# Substitutions in a Nanobody Designed Against a Vibrio Sel1 Repeat Protein

The target is a Sel1 repeat family protein from Vibrio.

Target sequence: MKLMAVFFLFFIYSTSSFSKELFAMENETEVRLCNNYKDIHHCFTGNIESKSDKDRLGAIVVYLNNYEKLHKLYDYNEILLNLSEMTYKRNFNALILEASIYYQGFHVDRDVNKSVALLKKVPEGKYSAATYGLLGKIYLYILNSNDKNSKKNELYILAKQSFYNSHLMGEESSTRALAFIMLKYGAKDDFIEAGKLLEYLASKGNKEDMDSYEKYQGYSTKILDDVD

Starting nanobody, numbered sequentially along the chain: EVQLVESGGGVVQPGRSLRLSCAASGFTIKNYVMHWVRQAPGKGLEWIGNILFMGGTDYNPSLKSLVTISRDDSTNTLYLQMNSLRAEDTAIYYCARTTFLFFLFGTEGIDSWGKGTLVTVSS

The predicted pose of the binder on its target:
């Protein structure tokens, strides 16, 4: 079927609300922790040694988002050590943050297998939309990293299930990712389902989503016309 | 002040190659995830790829064989190499910056954009 060779709509770098939970954590954390401080440096130093694990983790988030300013004053290795103490205790938000560090290679060598291992320490009943979204992205990265990967079908299923769970929890970036992998790797039923996802996204008025749906309609018209 | 200035655009014949540059100032480029994004006339934004903190790259799978993203940390400059250019590659090309946490959010977490450089592929 020509469909799989032609449909590469886009790799999902959503312009809205991937992992609203993590995005909210970033904005709420810096605002919550820092609104009573003179500047970001005093906010960080005032919270990095807090007895509250929530406030300490918040200080680590502030550090990572303000790395340019703060790494000159506080050693990144001490941040990694502080984070490791929380992940050793199985703090779920710390596990997700450390997984993100290794997935991105944030001033460490990128290690996607370590990232998966960290995420698997979080019980699935505790997975947020962000956790599923990150896991889906990691499986998709592994799937795309080696054209001769003998586990391509297994990785597709894992990525699809991860993005599907995230999508059900309301993360639009995972909805886009789910549609993308269905169009690229899925069978005919997945192609039809991806069209419903793209139509939903386009109905919200985002121009990139409208363009994606327009491309889908052009190709789906050709495919449906060729099928008896 | 954070600034991103793209250059190297222009009119180019199909089949040719082109290298775009993005000069960054006001920040250290390797401390951020840097992206290339394009917008064809009358279309939405299309993500091309990124370069991560330690130099690893991710690409839009539909463009992976046609583009290469690189970075020169000594000049604080991001590059996009495009090969075998086609008429559908006509677009405004932007470089963009995200922080660590916003990488998980895709292009929605872009906190700085360049003004763009126009590439026109025509005979």
């Amino acid at each position: 079927m020509k469909l799989m060779a032609v449909f590469f709509l886009f790799f999902i770098y959503s312009t809205s609300s991937f992992s609203k939970e993590l995005f909210a954590m970033e904005n709420e954390t810096e605002v919550r922790l820092c609104n009573n401080y003179k500047d970001i440096h005093h906010c960080f130093t005032g919270n990095i040694e807090s007895k509250s694990d929530k406030d300490r983790l918040g200080a680590i988030v502030v550090y990572l988002n303000n790395y340019e300013k703060l790494h000159k004053l506080y050693d990144y290795n001490e941040i990694l050590l502080n984070l490791s103490e929380m992940t050793y205790k199985r703090n779920f938000n710390a596990l997700i943050l450390e997984a993100s560090i290794y997935y991105q290679g944030f001033h460490v060598d990128r290690d996607v297998n370590k990232s998966v291992a960290l995420l698997k320490k979080v019980p699935e009943g505790k997975y947020s939309a962000a956790t599923y979204g990150l896991l889906g992205k990691i499986y998709l990265y592994i799937l795309n990293s080696n054209d001769k990967n003998s586990k391509k079908n297994e990785l597709y299923i894992l990525a699809k299930q991860s993005f599907y769970n995230s999508h059900l929890m309301g993360e639009e970036s995972s909805t886009r990712a789910l549609a993308f992998i269905m169009l690229k790797y899925g069978a005919k039923d997945d192609f039809i389902e991806a069209g419903k996802l793209l139509e939903y996204l386009a109905s919200k008025g985002n121009k990139e989503d409208m363009d994606s749906y327009e491309k889908y309609q052009g190709y789906s018209t050709k495919i449906l016309d060729d099928v008896d | 002040e954070v600034q991103l200035v793209e250059s190297g655009g222009g009119v180019v014949q199909p089949g040719r190659s082109l290298r775009l540059s993005c000069a960054a100032s006001g920040f250290t480029i390797k401390n951020y995830v840097m992206h290339w994004v394009r917008q064809a006339p009358g279309k939405g934004l299309e993500w091309i790829g990124n370069i991560l903190f330690m130099g690893g790259t991710d690409y839009n799978p539909s463009l992976k064989s046609l583009v290469t993203i690189s970075r020169d940390d000594s000049t604080n400059t991001l590059y996009l190499q495009m090969n075998s250019l086609r008429a559908e590659d006509t677009a405004i090309y932007y470089c963009a910056r995200t922080t660590f946490l916003f990488f998980l959010f895709g292009t929605e977490g872009i906190d700085s954009w360049g003004k763009g450089t126009l590439v026109t592929v025509s005979s």

All structures and outcomes described here are computed predictions, plausible but unverified by measurement.

## 1. F100->I

The F100->I variant's engagement with the target likely fades sharply. In the parent sequence, F100 of CDR3 lies against target residues L64, L97, S100, I101, Q104 and F106, and also forms a backbone hydrogen bond with Q104. With isoleucine in its place, the nanobody cannot be positioned reliably on the target.

Both side chains are hydrophobic, but isoleucine is smaller and branches close to the backbone. This largely nonpolar patch may therefore need the reach and flat face of an aromatic ring. The parent sequence keeps F100.

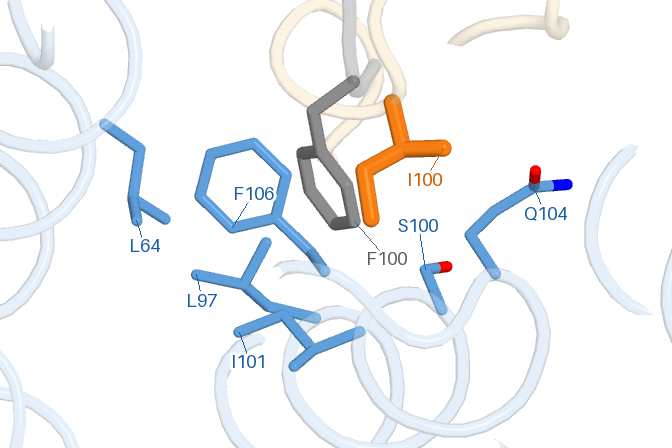
F100->I among target residues L64, L97, I101, Q104 and F106, with the old side chain in gray, the new one in orange and the target's residues in blue. The close-ups each come from a single predicted structure, whose polar contacts are dashed; the text follows the consensus of the predictions, so the two can differ.

## 2. L104->I

The L104->I variant's predicted affinity for the target is roughly maintained. L104, also in CDR3, only grazes target residues S100 and K137. Isoleucine rests more fully against S100, and the nanobody shifts on the target.

The two isomers share their size and nonpolar character, and a side chain so lightly engaged probably has room to branch differently. Since the substitution brings no clear gain, it is not carried forward.

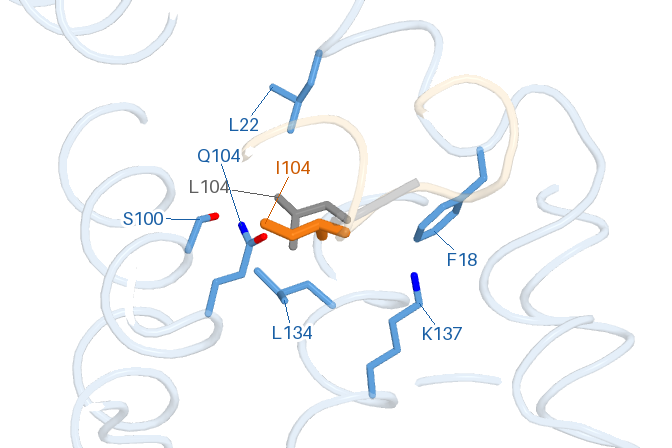
L104->I, shown with target residues F18, L22, S100, Q104, L134 and K137.

## 3. F100->G + E108->G

The F100->G + E108->G variant is predicted to be a far weaker binder than the parent sequence. It strips two side chains from CDR3: the F100 ring, which covers the target patch around L64 and F106, and the E108 carboxylate, from a residue that touches and hydrogen-bonds to target S14. No dependable bound arrangement emerges.

Glycine also makes a loop more flexible, which may raise the cost of holding it in a binding shape. Losing the ring is a plausible cause in view of design 1, but the effects of the two substitutions cannot be separated. Neither is retained.

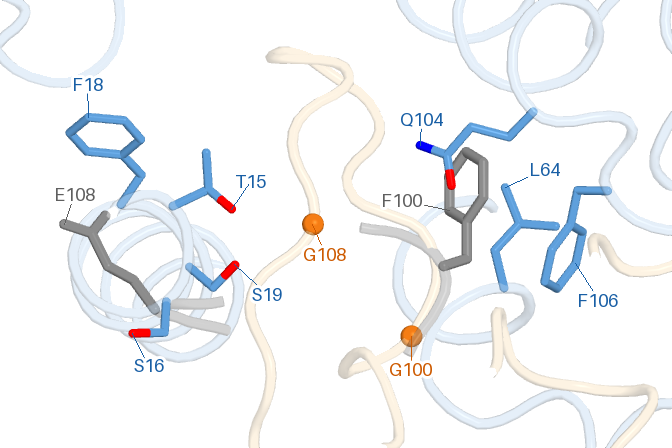
F100->G + E108->G, shown with target residues including S16, F18, L64, Q104 and F106.

## 4. L104->S

Against the target, L104->S is expected to make for a worse binder. The leucine has only glancing contact with target S100 and K137, yet the serine variant has no well-defined placement.

Those light contacts hardly explain the decline. Because isoleucine is tolerated here and the small, polar serine is not, one inference is that nonpolar bulk at position 104 helps support the conformation of CDR3. Leucine stays.

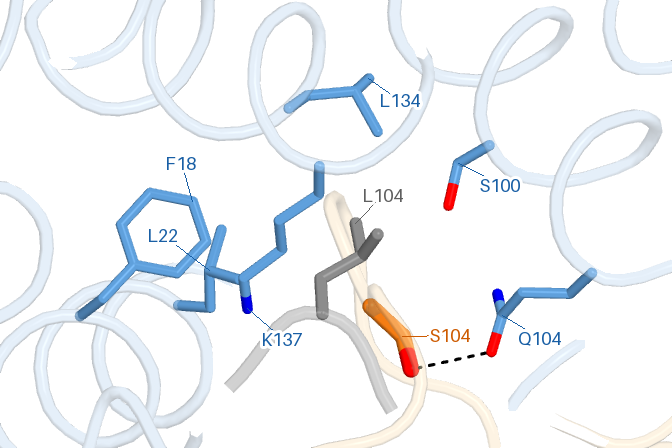
L104->S, with target residues F18, L22, S100, Q104, L134 and K137 drawn.

## 5. F53->K

With F53->K, engagement with the target likely falls away steeply. F53 belongs to CDR2 and lays its ring along target residues Q104, G105 and F106, beside the patch occupied by the binder's F100. The lysine variant's position is too uncertain for new contacts to be assigned.

Lysine replaces a flat surface with a flexible, positively charged chain. That is probably a poor match for an uncharged stretch of the target, which offers no acidic partner to offset the removal of water from the charge. The parent sequence is unchanged.

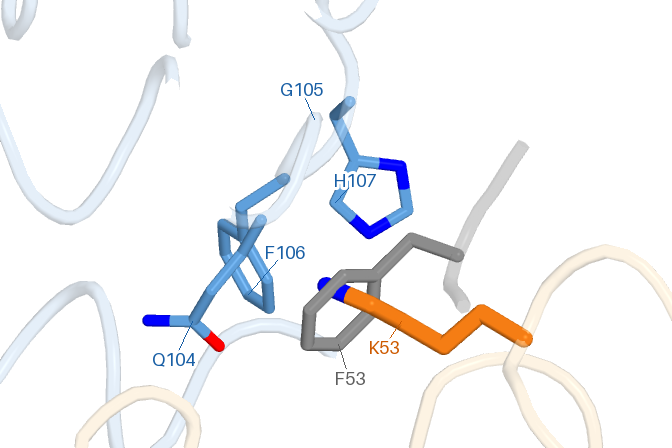
F53->K beside target residues Q104, G105, F106 and H107.

## 6. N31->Y

The N31->Y variant's computed affinity for the target increases. In CDR1, N31 contacts target Y67 and hydrogen-bonds to target E68. Tyrosine gives up that bond but spreads across target Y67, E68, H71 and H107, and forms a hydrogen bond with H71.

The nanobody also resettles. Its Y32 gains a hydrogen bond to target E68 and its F102 reaches target L97, while its F103 loses contact with target Q104. The benefit plausibly comes from a ring that covers more surface while still offering a polar group, with the neighboring tyrosine taking over the bond to E68. This design becomes the parent sequence.

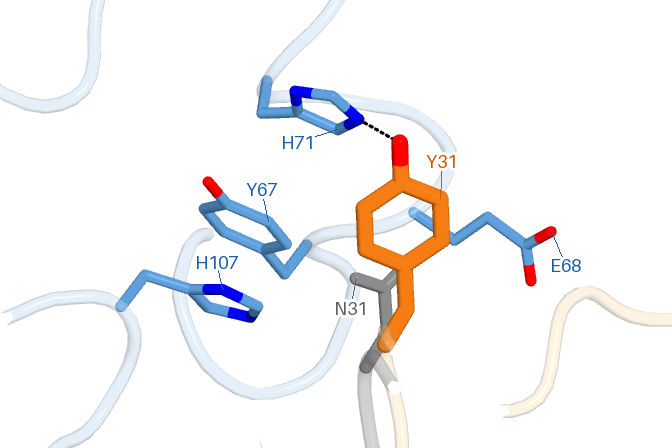
N31->Y among target residues Y67, E68, H71 and H107.

## 7. T99->S + F103->M

The T99->S + F103->M variant is modelled as a much weaker binder than the parent sequence. Both positions lie in CDR3, where T99 just brushes target N65 and F103 leans on target F18 and L134. After the substitutions, no trustworthy complex is obtained.

Serine lacks the branch with which threonine restricts the backbone, and methionine is more flexible than the ring it replaces. A looser loop, poorer nonpolar contact or both could be responsible, and this design does not distinguish them. Both substitutions are dropped.

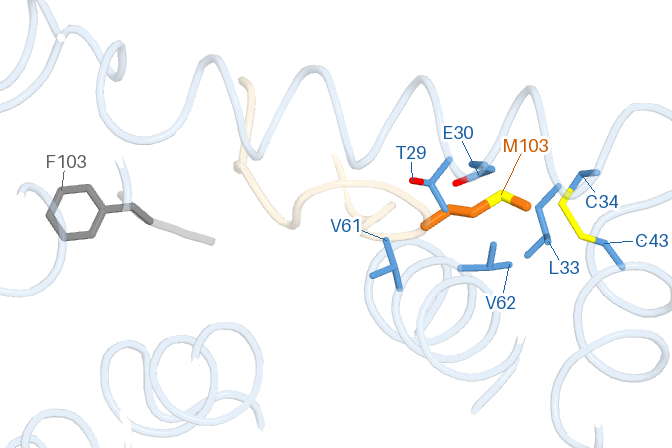
F103->M, with the variant laid onto the parent's pose and target residues T29, E30, L33, C34, C43, V61 and V62 drawn.

## 8. F100->R

F100->R makes for a worse predicted binder against this target. Phenylalanine sits among target L64, L97, S100, I101, Q104 and F106, whereas arginine finds no lasting contact. The nanobody moves, and its T28 backbone and Y32 lose their hydrogen bonds to target E68. New contacts arise from binder M54, D58 and T107 to target V108, Y141 and F18, respectively, but apparently do not compensate.

Arginine is long enough to reach the patch, but its charge is probably costly to bury there. The contacts do not explain why the penalty is milder than with isoleucine. F100 is kept.

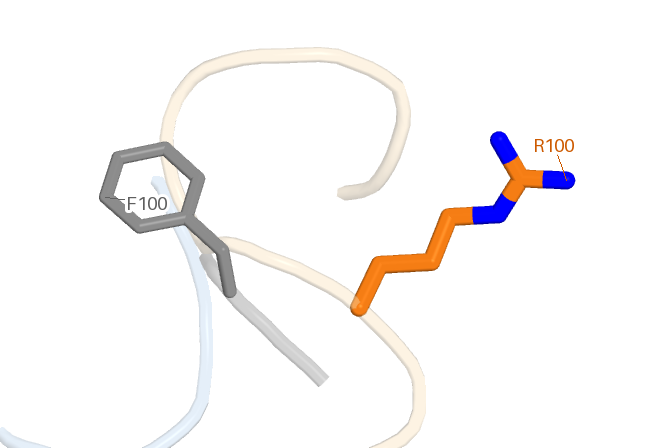
F100->R, with the parent binder laid onto the new pose and no target residue close enough to be drawn.

## 9. L104->D

The L104->D variant's engagement with the target likely weakens greatly. In the current parent sequence, L104 makes only marginal contact with target K137. Although aspartate could in principle pair with that lysine, the variant adopts no convincing bound position.

Direct contacts again say little about the loss. The trend from isoleucine through serine to aspartate, albeit across different parents, suggests that this part of CDR3 needs a nonpolar side chain and tolerates a negative charge especially poorly. The substitution is discarded.

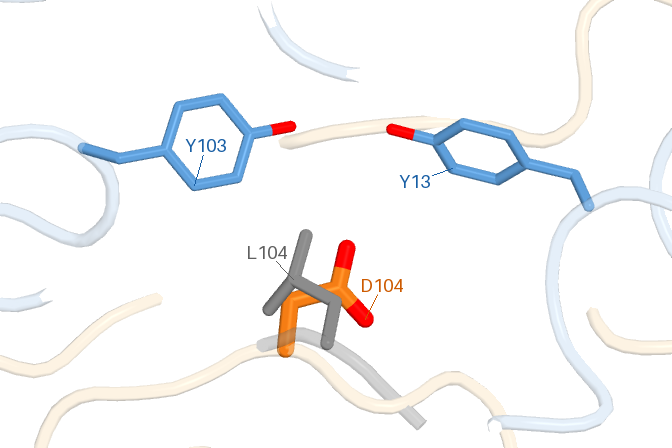
L104->D, with the variant laid onto the parent's pose and target residues Y13 and Y103 drawn.

## 10. F102->R + T107->L

Predicted affinity for the target rises in the F102->R + T107->L variant. Within CDR3, F102 lies against target E26, L97 and S100 and makes backbone hydrogen bonds with target E26, S100 and Q104. Arginine merely skims target F23 and E26. At position 107, a faint contact between threonine and target S14 gives way to leucine resting on target F10.

As the nanobody shifts, its F100 regains the backbone hydrogen bond to target Q104, and its F103 returns to that same residue. The gain could reflect the new nonpolar contact, a positive charge near the acidic E26, or a better-seated loop, so neither substitution can be credited alone. Both enter the parent sequence.

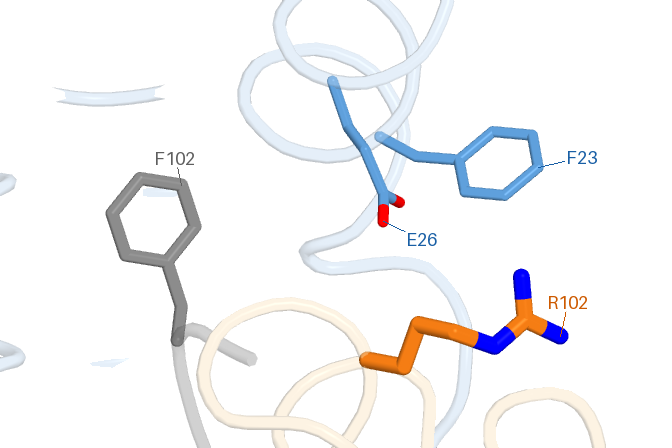
F102->R near target residues F23 and E26, with the parent binder laid onto the new pose.

## 11. F100->I + L104->F

The F100->I + L104->F variant is expected to bind far more weakly than the parent sequence. I100 keeps the backbone hydrogen bond to target Q104 and still meets target L64, I101 and F106, but loses the ring's close fit with L97, S100 and Q104. At position 104, phenylalanine preserves leucine's contact with target L22 and adds S100 and L134, while a backbone hydrogen bond to target K137 disappears.

Elsewhere, binder L52, F53 and L101 gain contacts with target Q104, G105 and V61, respectively. Together with design 1, this suggests that extra contacts nearby do not make up for incomplete coverage of the nonpolar patch, although the separate effect of L104->F is unknown. Neither substitution is carried forward.

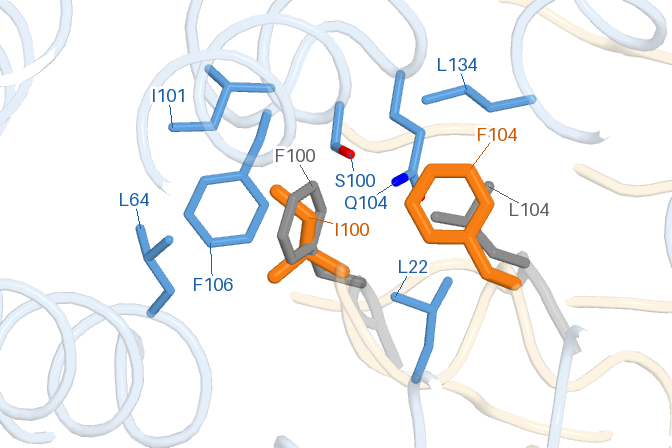
F100->I + L104->F among target residues L22, L64, S100, I101, Q104, F106 and L134.

## 12. L104->I

Against the target, L104->I is predicted to leave binding essentially unchanged. Leucine now touches target L22 and has a backbone hydrogen bond to target K137, whereas isoleucine meets target F23 in a shifted complex. Binder F105 loses contact with target L22. In the framework, G42 gains a backbone hydrogen bond to target K207, and K43 contacts target D211 and forms a salt bridge with target E214.

These gains and losses appear to balance. As in design 2, nonpolar character seems to matter more here than any particular partner. The parent sequence retains leucine.

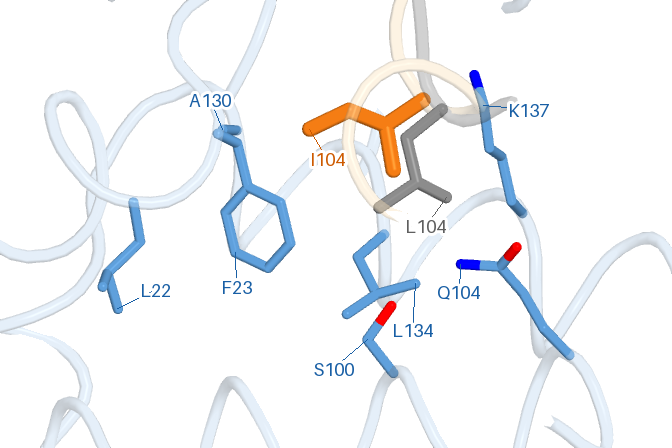
L104->I, shown with target residues including L22, F23, S100, L134 and K137.

## 13. Y31->F + L101->R

The Y31->F + L101->R variant's engagement with the target likely fades. In CDR1, phenylalanine keeps the contacts with target Y67, E68, H71 and H107, but has no hydroxyl to hydrogen-bond with H71. In CDR3, L101 lies against target E26, while arginine instead contacts target N65 and forms a backbone hydrogen bond with it. Binder E46, P61 and L107 also pick up contacts with target F10, Y13 and S14, respectively.

The missing bond to H71, the exchange of a nonpolar loop residue for a charged one, or both may account for the decline. Y31 and L101 remain in the parent sequence.

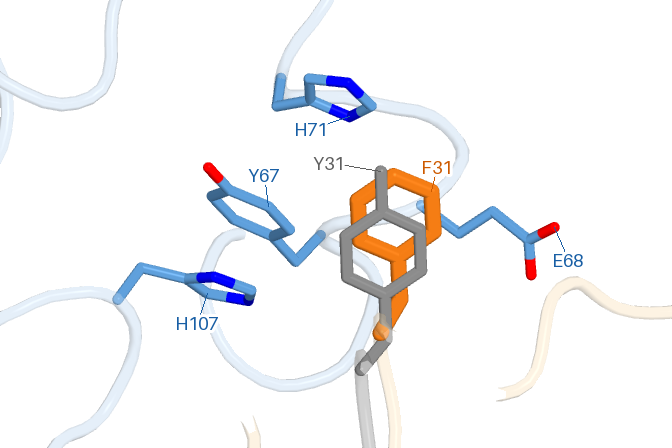
Y31->F among target residues Y67, E68, H71 and H107.

## 14. F100->I

The F100->I variant's modelled affinity for the target decreases greatly. F100 still occupies the patch formed by target L64, L97, S100, I101, Q104 and F106, with its backbone hydrogen bond to Q104. The isoleucine variant cannot be placed with any certainty.

This repeats design 1 in a parent containing Y31, R102 and L107, so those substitutions do not appear to relieve the dependence on the ring. It also shows that F100->I alone suffices for a large loss like that of design 11. Phenylalanine is retained.

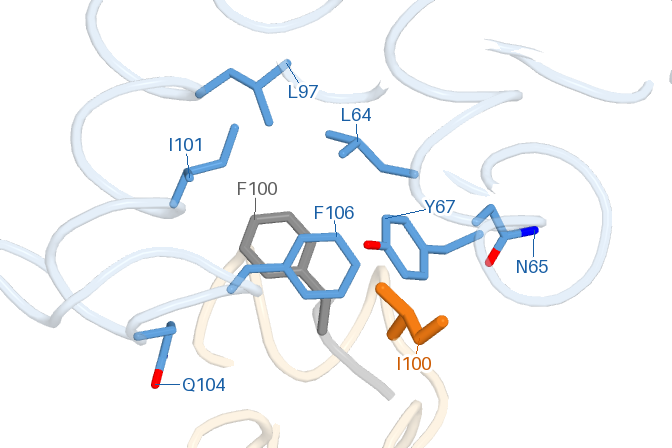
F100->I, shown with target residues L64, N65, Y67, L97, I101, Q104 and F106.

## 15. F53->Y

The F53->Y variant is predicted to be a stronger binder than the parent sequence. In this parent, the CDR2 phenylalanine rests against target F106 and H107. Tyrosine preserves both contacts and also reaches target Q104, with which it forms a hydrogen bond.

Unlike the lysine of design 5, tyrosine adds polarity while remaining aromatic and uncharged. That likely suits a surface where a glutamine amide sits beside aromatic side chains. The substitution is carried forward.

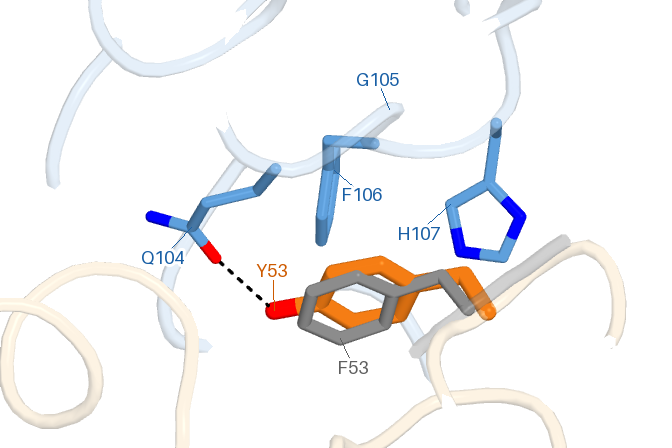
F53->Y beside target residues Q104, G105, F106 and H107.

## The resulting design and the target's preferences

The best design overall is N31->Y + F53->Y + F102->R + T107->L, which is predicted to bind far better than the starting nanobody.

Final sequence: EVQLVESGGGVVQPGRSLRLSCAASGFTIKYYVMHWVRQAPGKGLEWIGNILYMGGTDYNPSLKSLVTISRDDSTNTLYLQMNSLRAEDTAIYYCARTTFLRFLFGLEGIDSWGKGTLVTVSS

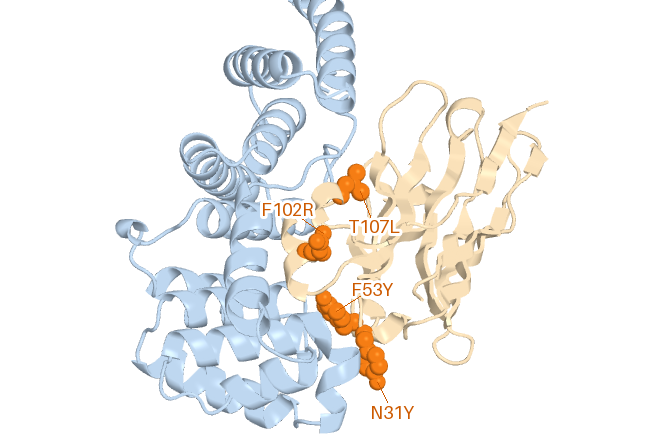
The whole final complex, with the target in pale blue, the binder in pale orange and the side chains that differ from the start as orange spheres.

The predictions most consistently favor phenylalanine at binder position 100, covering the target patch around L64, L97, I101 and F106. They also favor tyrosines at positions 31 and 53, which combine ring contacts with hydrogen bonds to target H71 and Q104, respectively. Around these, binder T28 and Y32 hydrogen-bond to target E68 and binder D58 forms a salt bridge with target R110, although no design tests these positions.

Elsewhere in CDR3, position 104 is best served by leucine or isoleucine. R102 and L107 are favored as a pair, and in the final complex the arginine forms a salt bridge with target E26 while the leucine lies against target S14.

The predictions argue against isoleucine or arginine at position 100, lysine at 53, and serine or aspartate at 104. They also disfavor F100->G + E108->G, T99->S + F103->M and Y31->F + L101->R, each judged only as a pair. Overall, they favor a binder that keeps aromatic rings at 31, 53 and 100, uses hydroxyl groups where the target offers a partner, and holds charge away from the nonpolar patch.